# Side-chain swaps in a nanobody against an ABM domain protein

The target is an ABM domain-containing protein from Actinomycetes, or possibly one domain of it. Its site is a largely hydrophobic surface of beta strands with charged residues at the edges.

Target sequence: MTFAVVSVHSPRAEHRDAVLDSMQRYSGVARSQPGLVWTGVVDDAGGRFVGIAVWENEDAARRAAPALMAEVGDDPFTTWDEHPIDSLRGLLR

Starting nanobody (VHH): QVQLQESGGGLVQPGGSLRLSCAASGSIESFIVLGWYRQDPGKGRELVALILGERLTFYAGSVKGRFTISRDNAKNTVYLEMSSLKPEDTAVYYCNAARLAGRGGNEEFWGQGTQVTVSS

Predicted structure:
């Protein structure tokens, strides 16, 4: 059963480009990982970005995590974002 | 090989409405991701509306409340209902779909695009 990972960023105005760059780097790594079905970024209302990755199953998402965190895990999101990143993870029906 | 064909674009006045259709040459039940992008000449594509699975929808903030994406599995068609149209909605609209291809792979398909022009 496919597995979705959704992350909501609330970038401070002066850091919007940095957050978007981080999300694009994340997406690039995700596309190279076994089991990725699709990834994209929605420019939501209120200046938020919604990042979405769809995996073939939860194990594929879990296996990709080290490479994804190696790419963006040290990014200073607490400085860049107004709020902690909101995450939603789950099975798609 | 699935083909996607958009239709329903055209010229409309500000405040008007249009319904875009994206007809698939085969079943869309297997598609996990269905979406609409739009693009102005010389610019990158913007993700406008998205369905994940059967019902989970996302919209760009610029269209939220005015556009509605839906899927009709019986007709193998994805729709974009557009209302309260503005000149800044002028773009080529593209249908996009993705599914599992087995063995950890995926398949992604794009339509040819349909022009929407909102003239003042």
């Amino acid at each position: 059963m496919t597995f979705a990972v959704v992350s909501v960023h609330s970038p401070r105005a002066e850091h919007r480009d940095a957050v978007l760059d981080s999300m694009q780097r994340y997406s690039g790594v995700a596309r190279s990982q076994p089991g990725l079905v699709w990834t994209g970024v929605v420019d939501d209302a209120g200046g938020r970005f919604v990042g979405i990755a769809v995996w073939e199953n939860e194990d594929a998402a879990r296996r990709a995590a080290p490479a994804l965190m190696a790419e963006v895990g040290d990014d200073p999101f607490t400085t860049w974002d107004e709020h902690p990143i909101d995450s939603l993870r789950g099975l798609l029906r | 090989q699935v083909q996607l064909q958009e239709s329903g674009g055209g010229l409309v006045q500000p405040g008007g409405s249009l319904r875009l259709s994206c007809a698939a040459s085969g079943s869309i039940e297997s598609f996990i991701v269905l979406g609409w992008y739009r693009q102005d000449p010389g610019k990158g594509r913007e993700l406008v509306a998205l369905i994940l699975g059967e019902r989970l929808t996302f919209y760009a903030g610029s269209v939220k409340g005015r556009f509605t994406i839906s899927r009709d599995n019986a007709k193998n068609t994805v729709y974009l209902e557009m209302s309260s149209l503005k000149p800044e909605d002028t773009a080529v609209y593209y249908c996009n779909a993705a599914r599992l291809a087995g063995r950890g792979g995926n398949e992604e398909f794009w339509g040819q695009g349909t022009q929407v022009t909102v003239s003042s």

The structures are computed, and calculation rather than experiment decides whether a swap strengthens binding, weakens it or leaves it alone. Each variant alters the binder in the best design so far and is compared with that design. Numbering is sequential along each chain and follows no antibody scheme.

## 1. What does swapping isoleucine 32 to alanine do?

Prediction: The calculation favors it, and the swap is kept. In CDR1, isoleucine rests against target Thr2, whereas alanine only grazes Thr2, Val54 and Leu92. Since the gain comes with less packing, the branched isoleucine may fit awkwardly here.

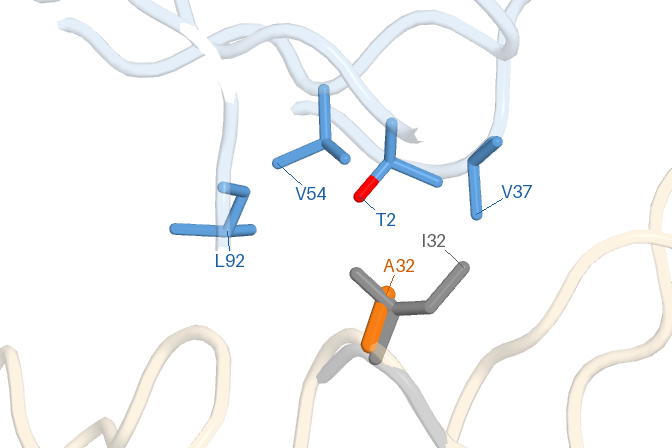
Isoleucine 32 to alanine near target Thr2, Val37, Val54 and Leu92, with the old side chain gray, the new one orange and the target blue. These views use one predicted model apiece and draw its polar contacts as dashes; a bond that most other predictions lack is treated as absent in the text.

## 2. What about glycine 53 to proline, alanine 98 to glycine and glycine 104 to glutamine?

Prediction: The variant is far inferior by the score and cannot be placed reliably. Beforehand, Ala98 in CDR3 lies against target Trp38, while both glycines only skim the target. Lost packing or altered loop flexibility could be responsible, but no single swap can be blamed.

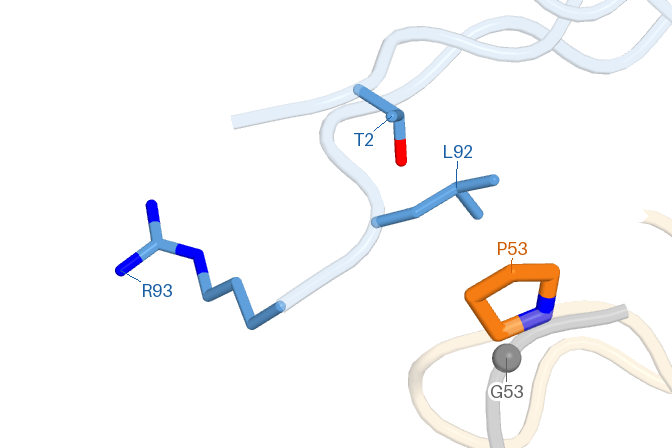
Glycine 53 to proline near target Thr2, Leu92 and Arg93.

## 3. How does phenylalanine 58 to tyrosine fare?

Prediction: It is strongly disfavored, and no dependable pose emerges. The CDR2 phenylalanine sits on target Val6, Val50 and Ile52, a nonpolar patch that probably offers an added hydroxyl no hydrogen-bond partner.

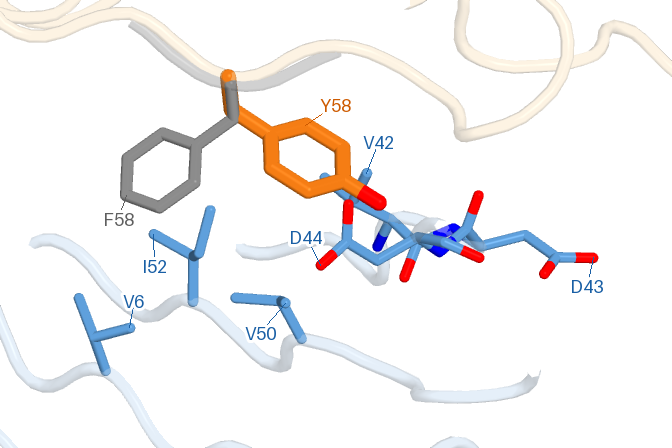
Phenylalanine 58 to tyrosine, laid onto the earlier pose, near target Val6, Val50 and Ile52.

## 4. What follows from glutamate 54 to aspartate?

Prediction: The score is essentially unchanged, so glutamate stays. Either CDR2 residue forms a backbone-to-backbone hydrogen bond with target Arg93, which requires no particular side chain. Aspartate also leans on Arg93, while binder Leu100 loses its packing against target Thr2.

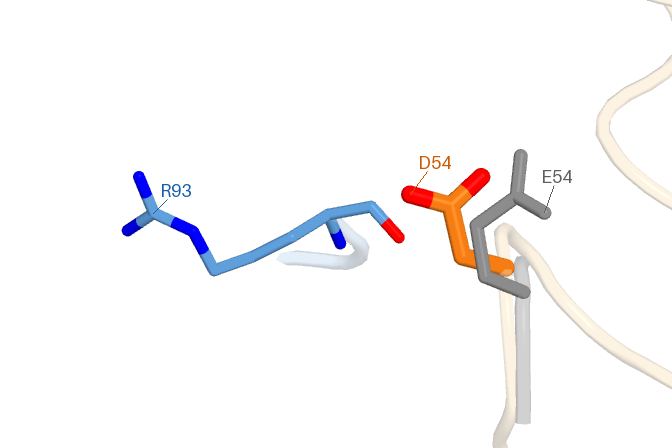
Glutamate 54 to aspartate beside target Arg93.

## 5. What about leucine 52 to glutamine, tyrosine 59 to isoleucine and leucine 100 to tryptophan?

Prediction: The calculation disfavors the set, and the binder sits differently. Position 52 in CDR2 leaves target Val54 and Leu92 for Met69, and position 59 loses its faint contacts. Position 100 in CDR3 moves from target Thr2, Val37 and Glu56 to Pro66, Ala67 and Ala70. A polar or bulky replacement for leucine may unsettle the original fit, though the effects cannot be separated.

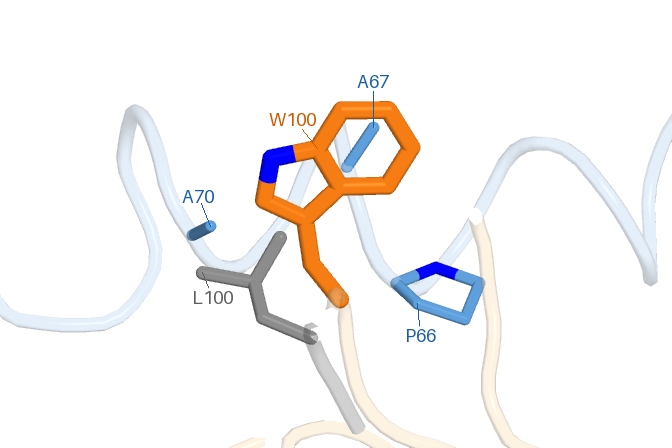
Leucine 100 to tryptophan near target Pro66, Ala67 and Ala70, with the old binder laid onto the new pose.

## 6. How does asparagine 106 to arginine fare?

Prediction: It is superior by the score and carried forward. The CDR3 asparagine touches target Val37 and hydrogen-bonds to its backbone. Arginine bonds instead to the backbone of target Arg31 and lies along Arg31, Leu36 and Val37, so its length and polar tip probably both help. Binder Leu100 trades target Thr2 for Gly35, and binder Leu47 eases off target Trp38.

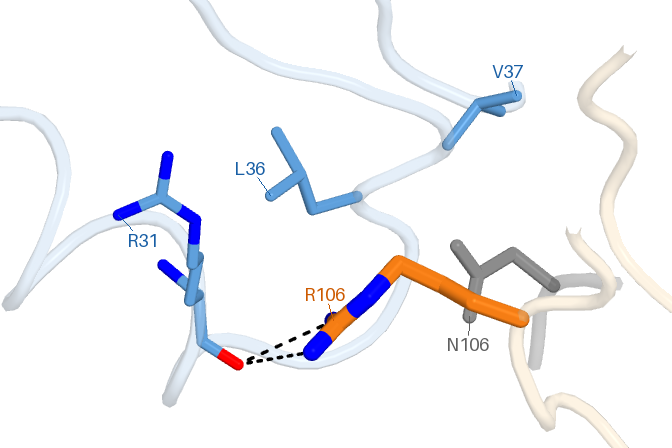
Asparagine 106 to arginine near target Arg31, Leu36 and Val37.

## 7. What does tyrosine 59 to valine do?

Prediction: The calculation strongly disfavors it. Both CDR2 residues merely brush target Val42 and Asp44, so the contacts do not explain the loss. Tyrosine may support the nanobody's own structure.

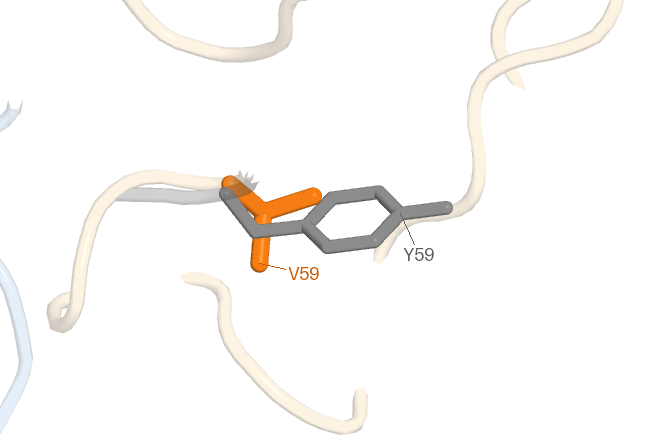
Tyrosine 59 to valine, with no target residue close enough to draw.

## 8. What follows from arginine 106 to proline?

Prediction: This variant is inferior by the score. Proline still meets target Val37 but gives up Leu36 and Arg31. Its short ring cannot donate a hydrogen bond or match arginine's reach, which likely accounts for the drop.

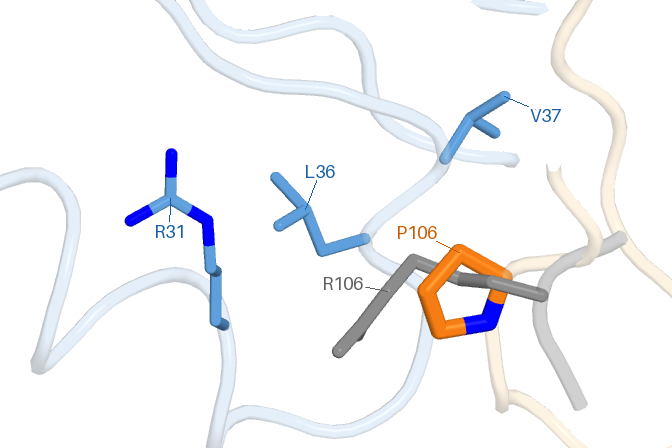
Arginine 106 to proline near target Arg31, Leu36 and Val37.

## 9. What about glutamate 54 to glycine, alanine 98 to glycine and arginine 106 to tyrosine?

Prediction: The combination is heavily disfavored, and its placement is uncertain. It replaces side chains that rest on target Arg93, Trp38 and the Arg31 patch, respectively. Disturbing several supports at once may be too much, but each swap's share is unknown.

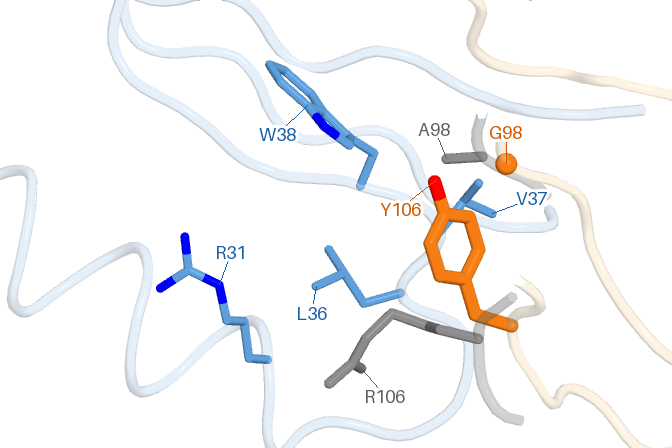
Arginine 106 to tyrosine and alanine 98 to glycine near target Arg31, Leu36, Val37 and Trp38.

## 10. How does leucine 56 to tyrosine fare?

Prediction: By the score, it is far inferior. The CDR2 leucine hardly reaches target Leu92, whereas tyrosine presses against it. Binder Leu47 regains target Trp38 and binder Leu100 loses target Gly35, suggesting that the ring nudges the wider interface.

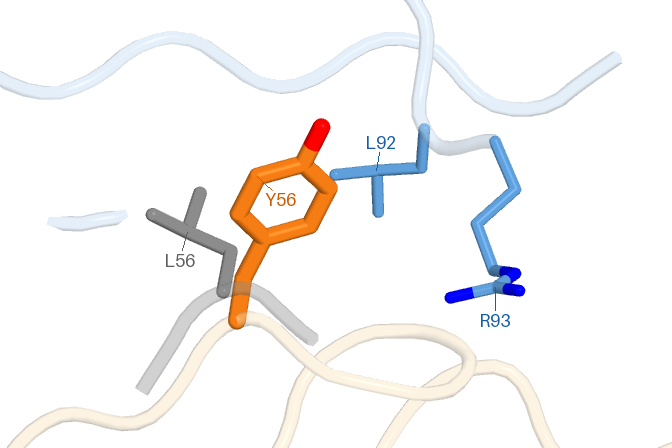
Leucine 56 to tyrosine near target Leu92 and Arg93.

## 11. What about glutamate 54 to aspartate, arginine 55 to aspartate and alanine 101 to serine?

Prediction: The calculation favors the set, and all three swaps are kept. Position 54 retains its backbone bond and packing with target Arg93. Positions 55 in CDR2 and 101 in CDR3 have no lasting target contact before or after, leaving the gain unexplained by contacts. A more negative CDR2 might suit the positive Arg93, but no swap earns individual credit.

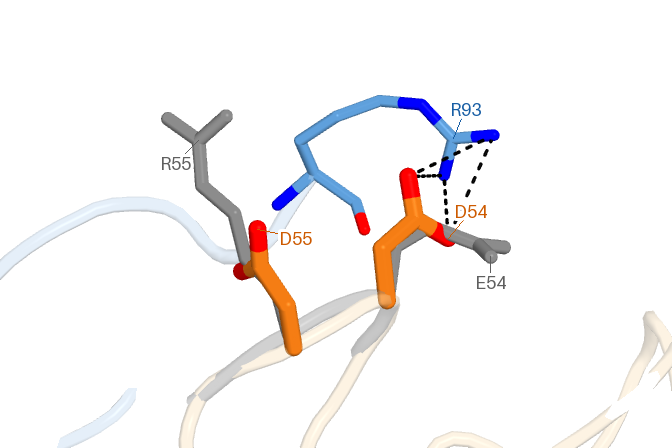
Glutamate 54 to aspartate and arginine 55 to aspartate near target Arg93.

## 12. What about leucine 56 to phenylalanine, phenylalanine 58 to leucine and arginine 106 to leucine?

Prediction: The result is far inferior by the score, with no trustworthy pose. The swaps add bulk near target Leu92, take the ring off target Val6, Val50 and Ile52, and remove the group that bonds to target Arg31. Any of these could contribute.

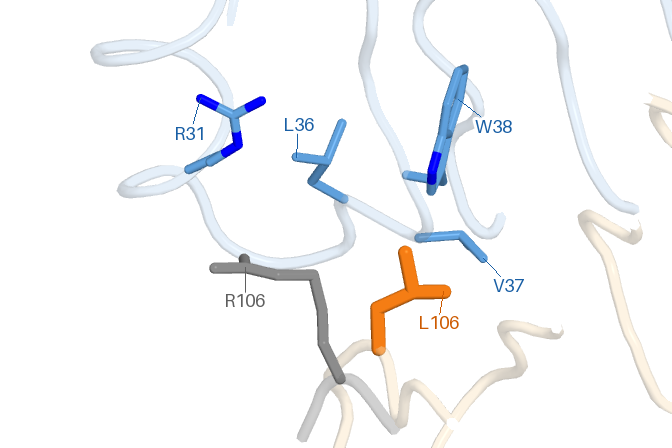
Arginine 106 to leucine, laid onto the earlier pose, near target Arg31, Leu36, Val37 and Trp38.

## 13. What does leucine 50 to isoleucine do?

Prediction: The two score about equally, and leucine remains. Both CDR2 side chains lie against target Trp38, whose broad ring seems to accept either branching pattern.

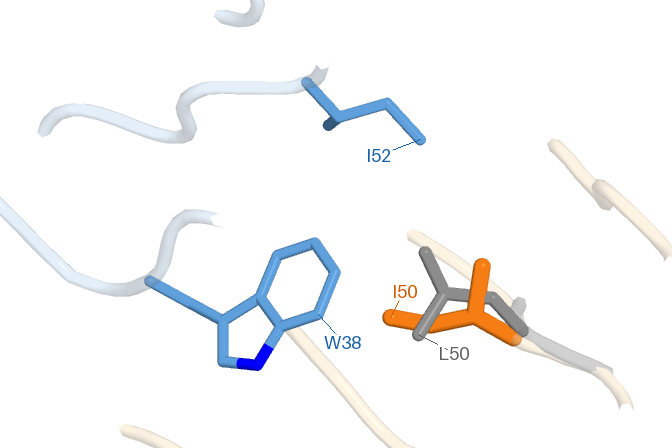
Leucine 50 to isoleucine near target Trp38 and Ile52.

## 14. How does valine 33 to phenylalanine fare?

Prediction: It is strongly disfavored. The CDR1 valine spans target Trp38 and Val54, but phenylalanine holds only Trp38. The ring is probably too large for this spot, even though binder Leu47 and Leu52 gain packing on target Trp38, and binder Leu50 on target Ile52.

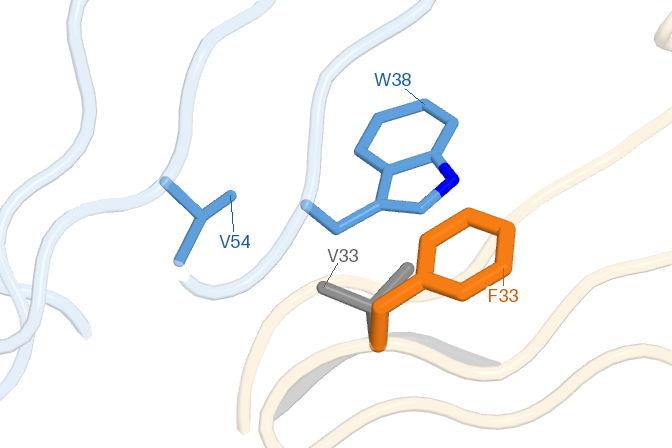
Valine 33 to phenylalanine near target Trp38 and Val54.

## 15. What follows from alanine 32 to histidine?

Prediction: The calculation has no clear preference, so alanine stays. Alanine only skims target Thr2 and Val54, while histidine hydrogen-bonds to Thr2 and nestles against Thr2 and Leu92. The cost of taking a polar ring out of water may cancel those gains.

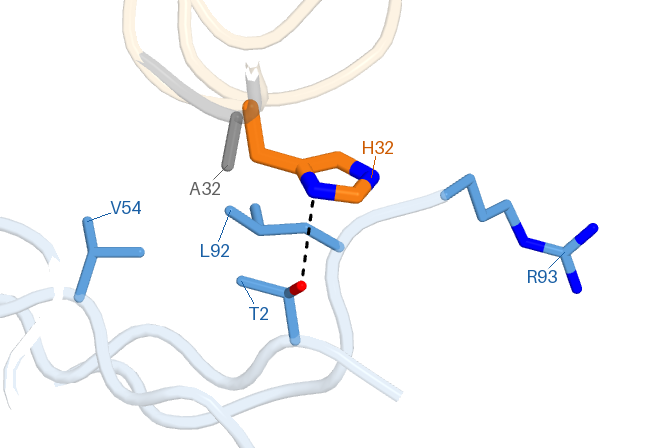
Alanine 32 to histidine near target Thr2, Val54, Leu92 and Arg93.

## 16. What does valine 33 to tryptophan do?

Prediction: This swap is far inferior by the score. Like phenylalanine, tryptophan keeps target Trp38 and loses Val54, and binder Arg106 also slips off target Leu36. Both aromatic variants point to a size limit here.

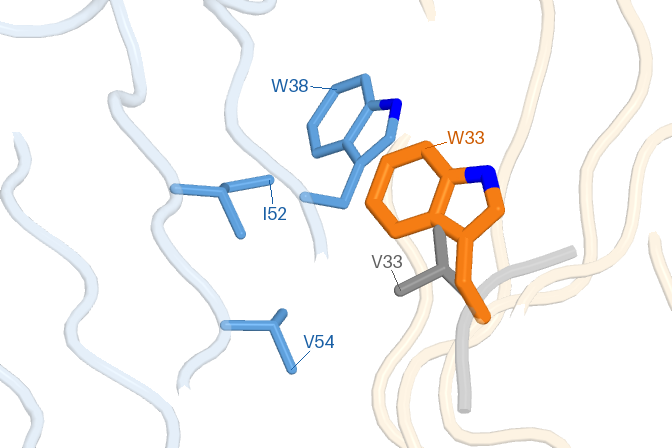
Valine 33 to tryptophan near target Trp38, Ile52 and Val54.

## 17. How does leucine 56 to isoleucine fare?

Prediction: The calculation disfavors it. Either residue only grazes target Leu92, and binder Leu47 gains packing on target Trp38, so the contacts offer no clear cause. Together with the tyrosine variant, this suggests that leucine's particular shape matters.

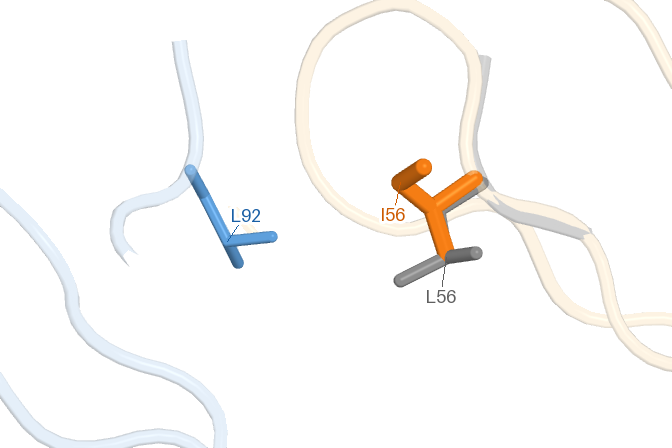
Leucine 56 to isoleucine beside target Leu92.

## 18. What does phenylalanine 58 to tyrosine do in the best design so far?

Prediction: It is strongly disfavored, as in variant 3. This time a pose emerges, in which tyrosine keeps target Val50 and Ile52 but loses Val6, while binder Leu47 picks up target Trp38. The hydroxyl plausibly stops the ring from settling fully into the nonpolar patch.

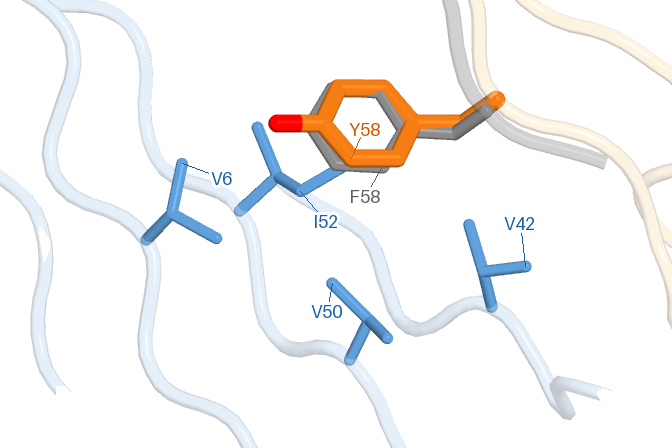
Phenylalanine 58 to tyrosine near target Val6, Val42, Val50 and Ile52.

## What does this target want from a binder?

The overall best design is variant 11: QVQLQESGGGLVQPGGSLRLSCAASGSIESFAVLGWYRQDPGKGRELVALILGDDLTFYAGSVKGRFTISRDNAKNTVYLEMSSLKPEDTAVYYCNAARLSGRGGREEFWGQGTQVTVSS

It carries isoleucine 32 to alanine, glutamate 54 to aspartate, arginine 55 to aspartate, alanine 101 to serine and asparagine 106 to arginine. It is far superior to the start by the score, and its interface is predicted with confidence.

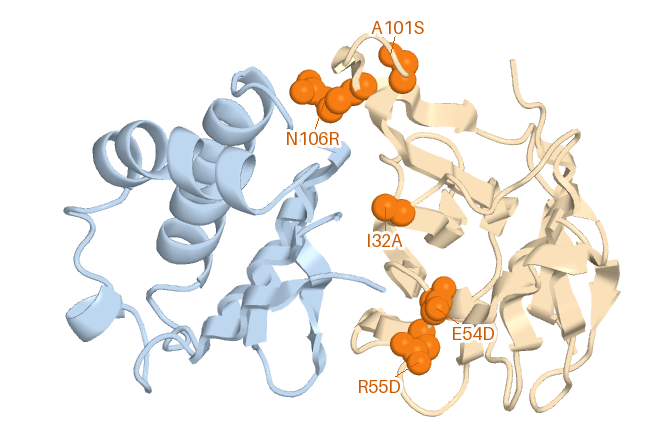
The final complex, with the target pale blue, the binder pale orange and side chains that differ from the start as orange spheres.

The predictions favor a closely fitted hydrophobic center. Binder Val33, Leu50 and Ala98 gather around target Trp38, binder Leu52 covers target Val54 and Leu92, and binder Phe58 sets a plain aromatic ring on target Val6, Val50 and Ile52. Alongside them, binder Leu100 meets target Gly35, Val37 and Glu56.

At the rim, they favor a long hydrogen-bond donor at binder position 106, reaching the backbone of target Arg31, and alanine or histidine over isoleucine at binder position 32. Binder Asp54 and Gly61 make backbone bonds to target Arg93 and Asp43, respectively. Binder Lys64 forms a salt bridge with target Asp44, although it also lies near the like-charged Arg48.

The calculations argue against large rings at binder position 33, a hydroxyl on the ring at 58 and proline at 106. They also favor keeping binder Leu56 and Tyr59, however lightly those residues touch the target.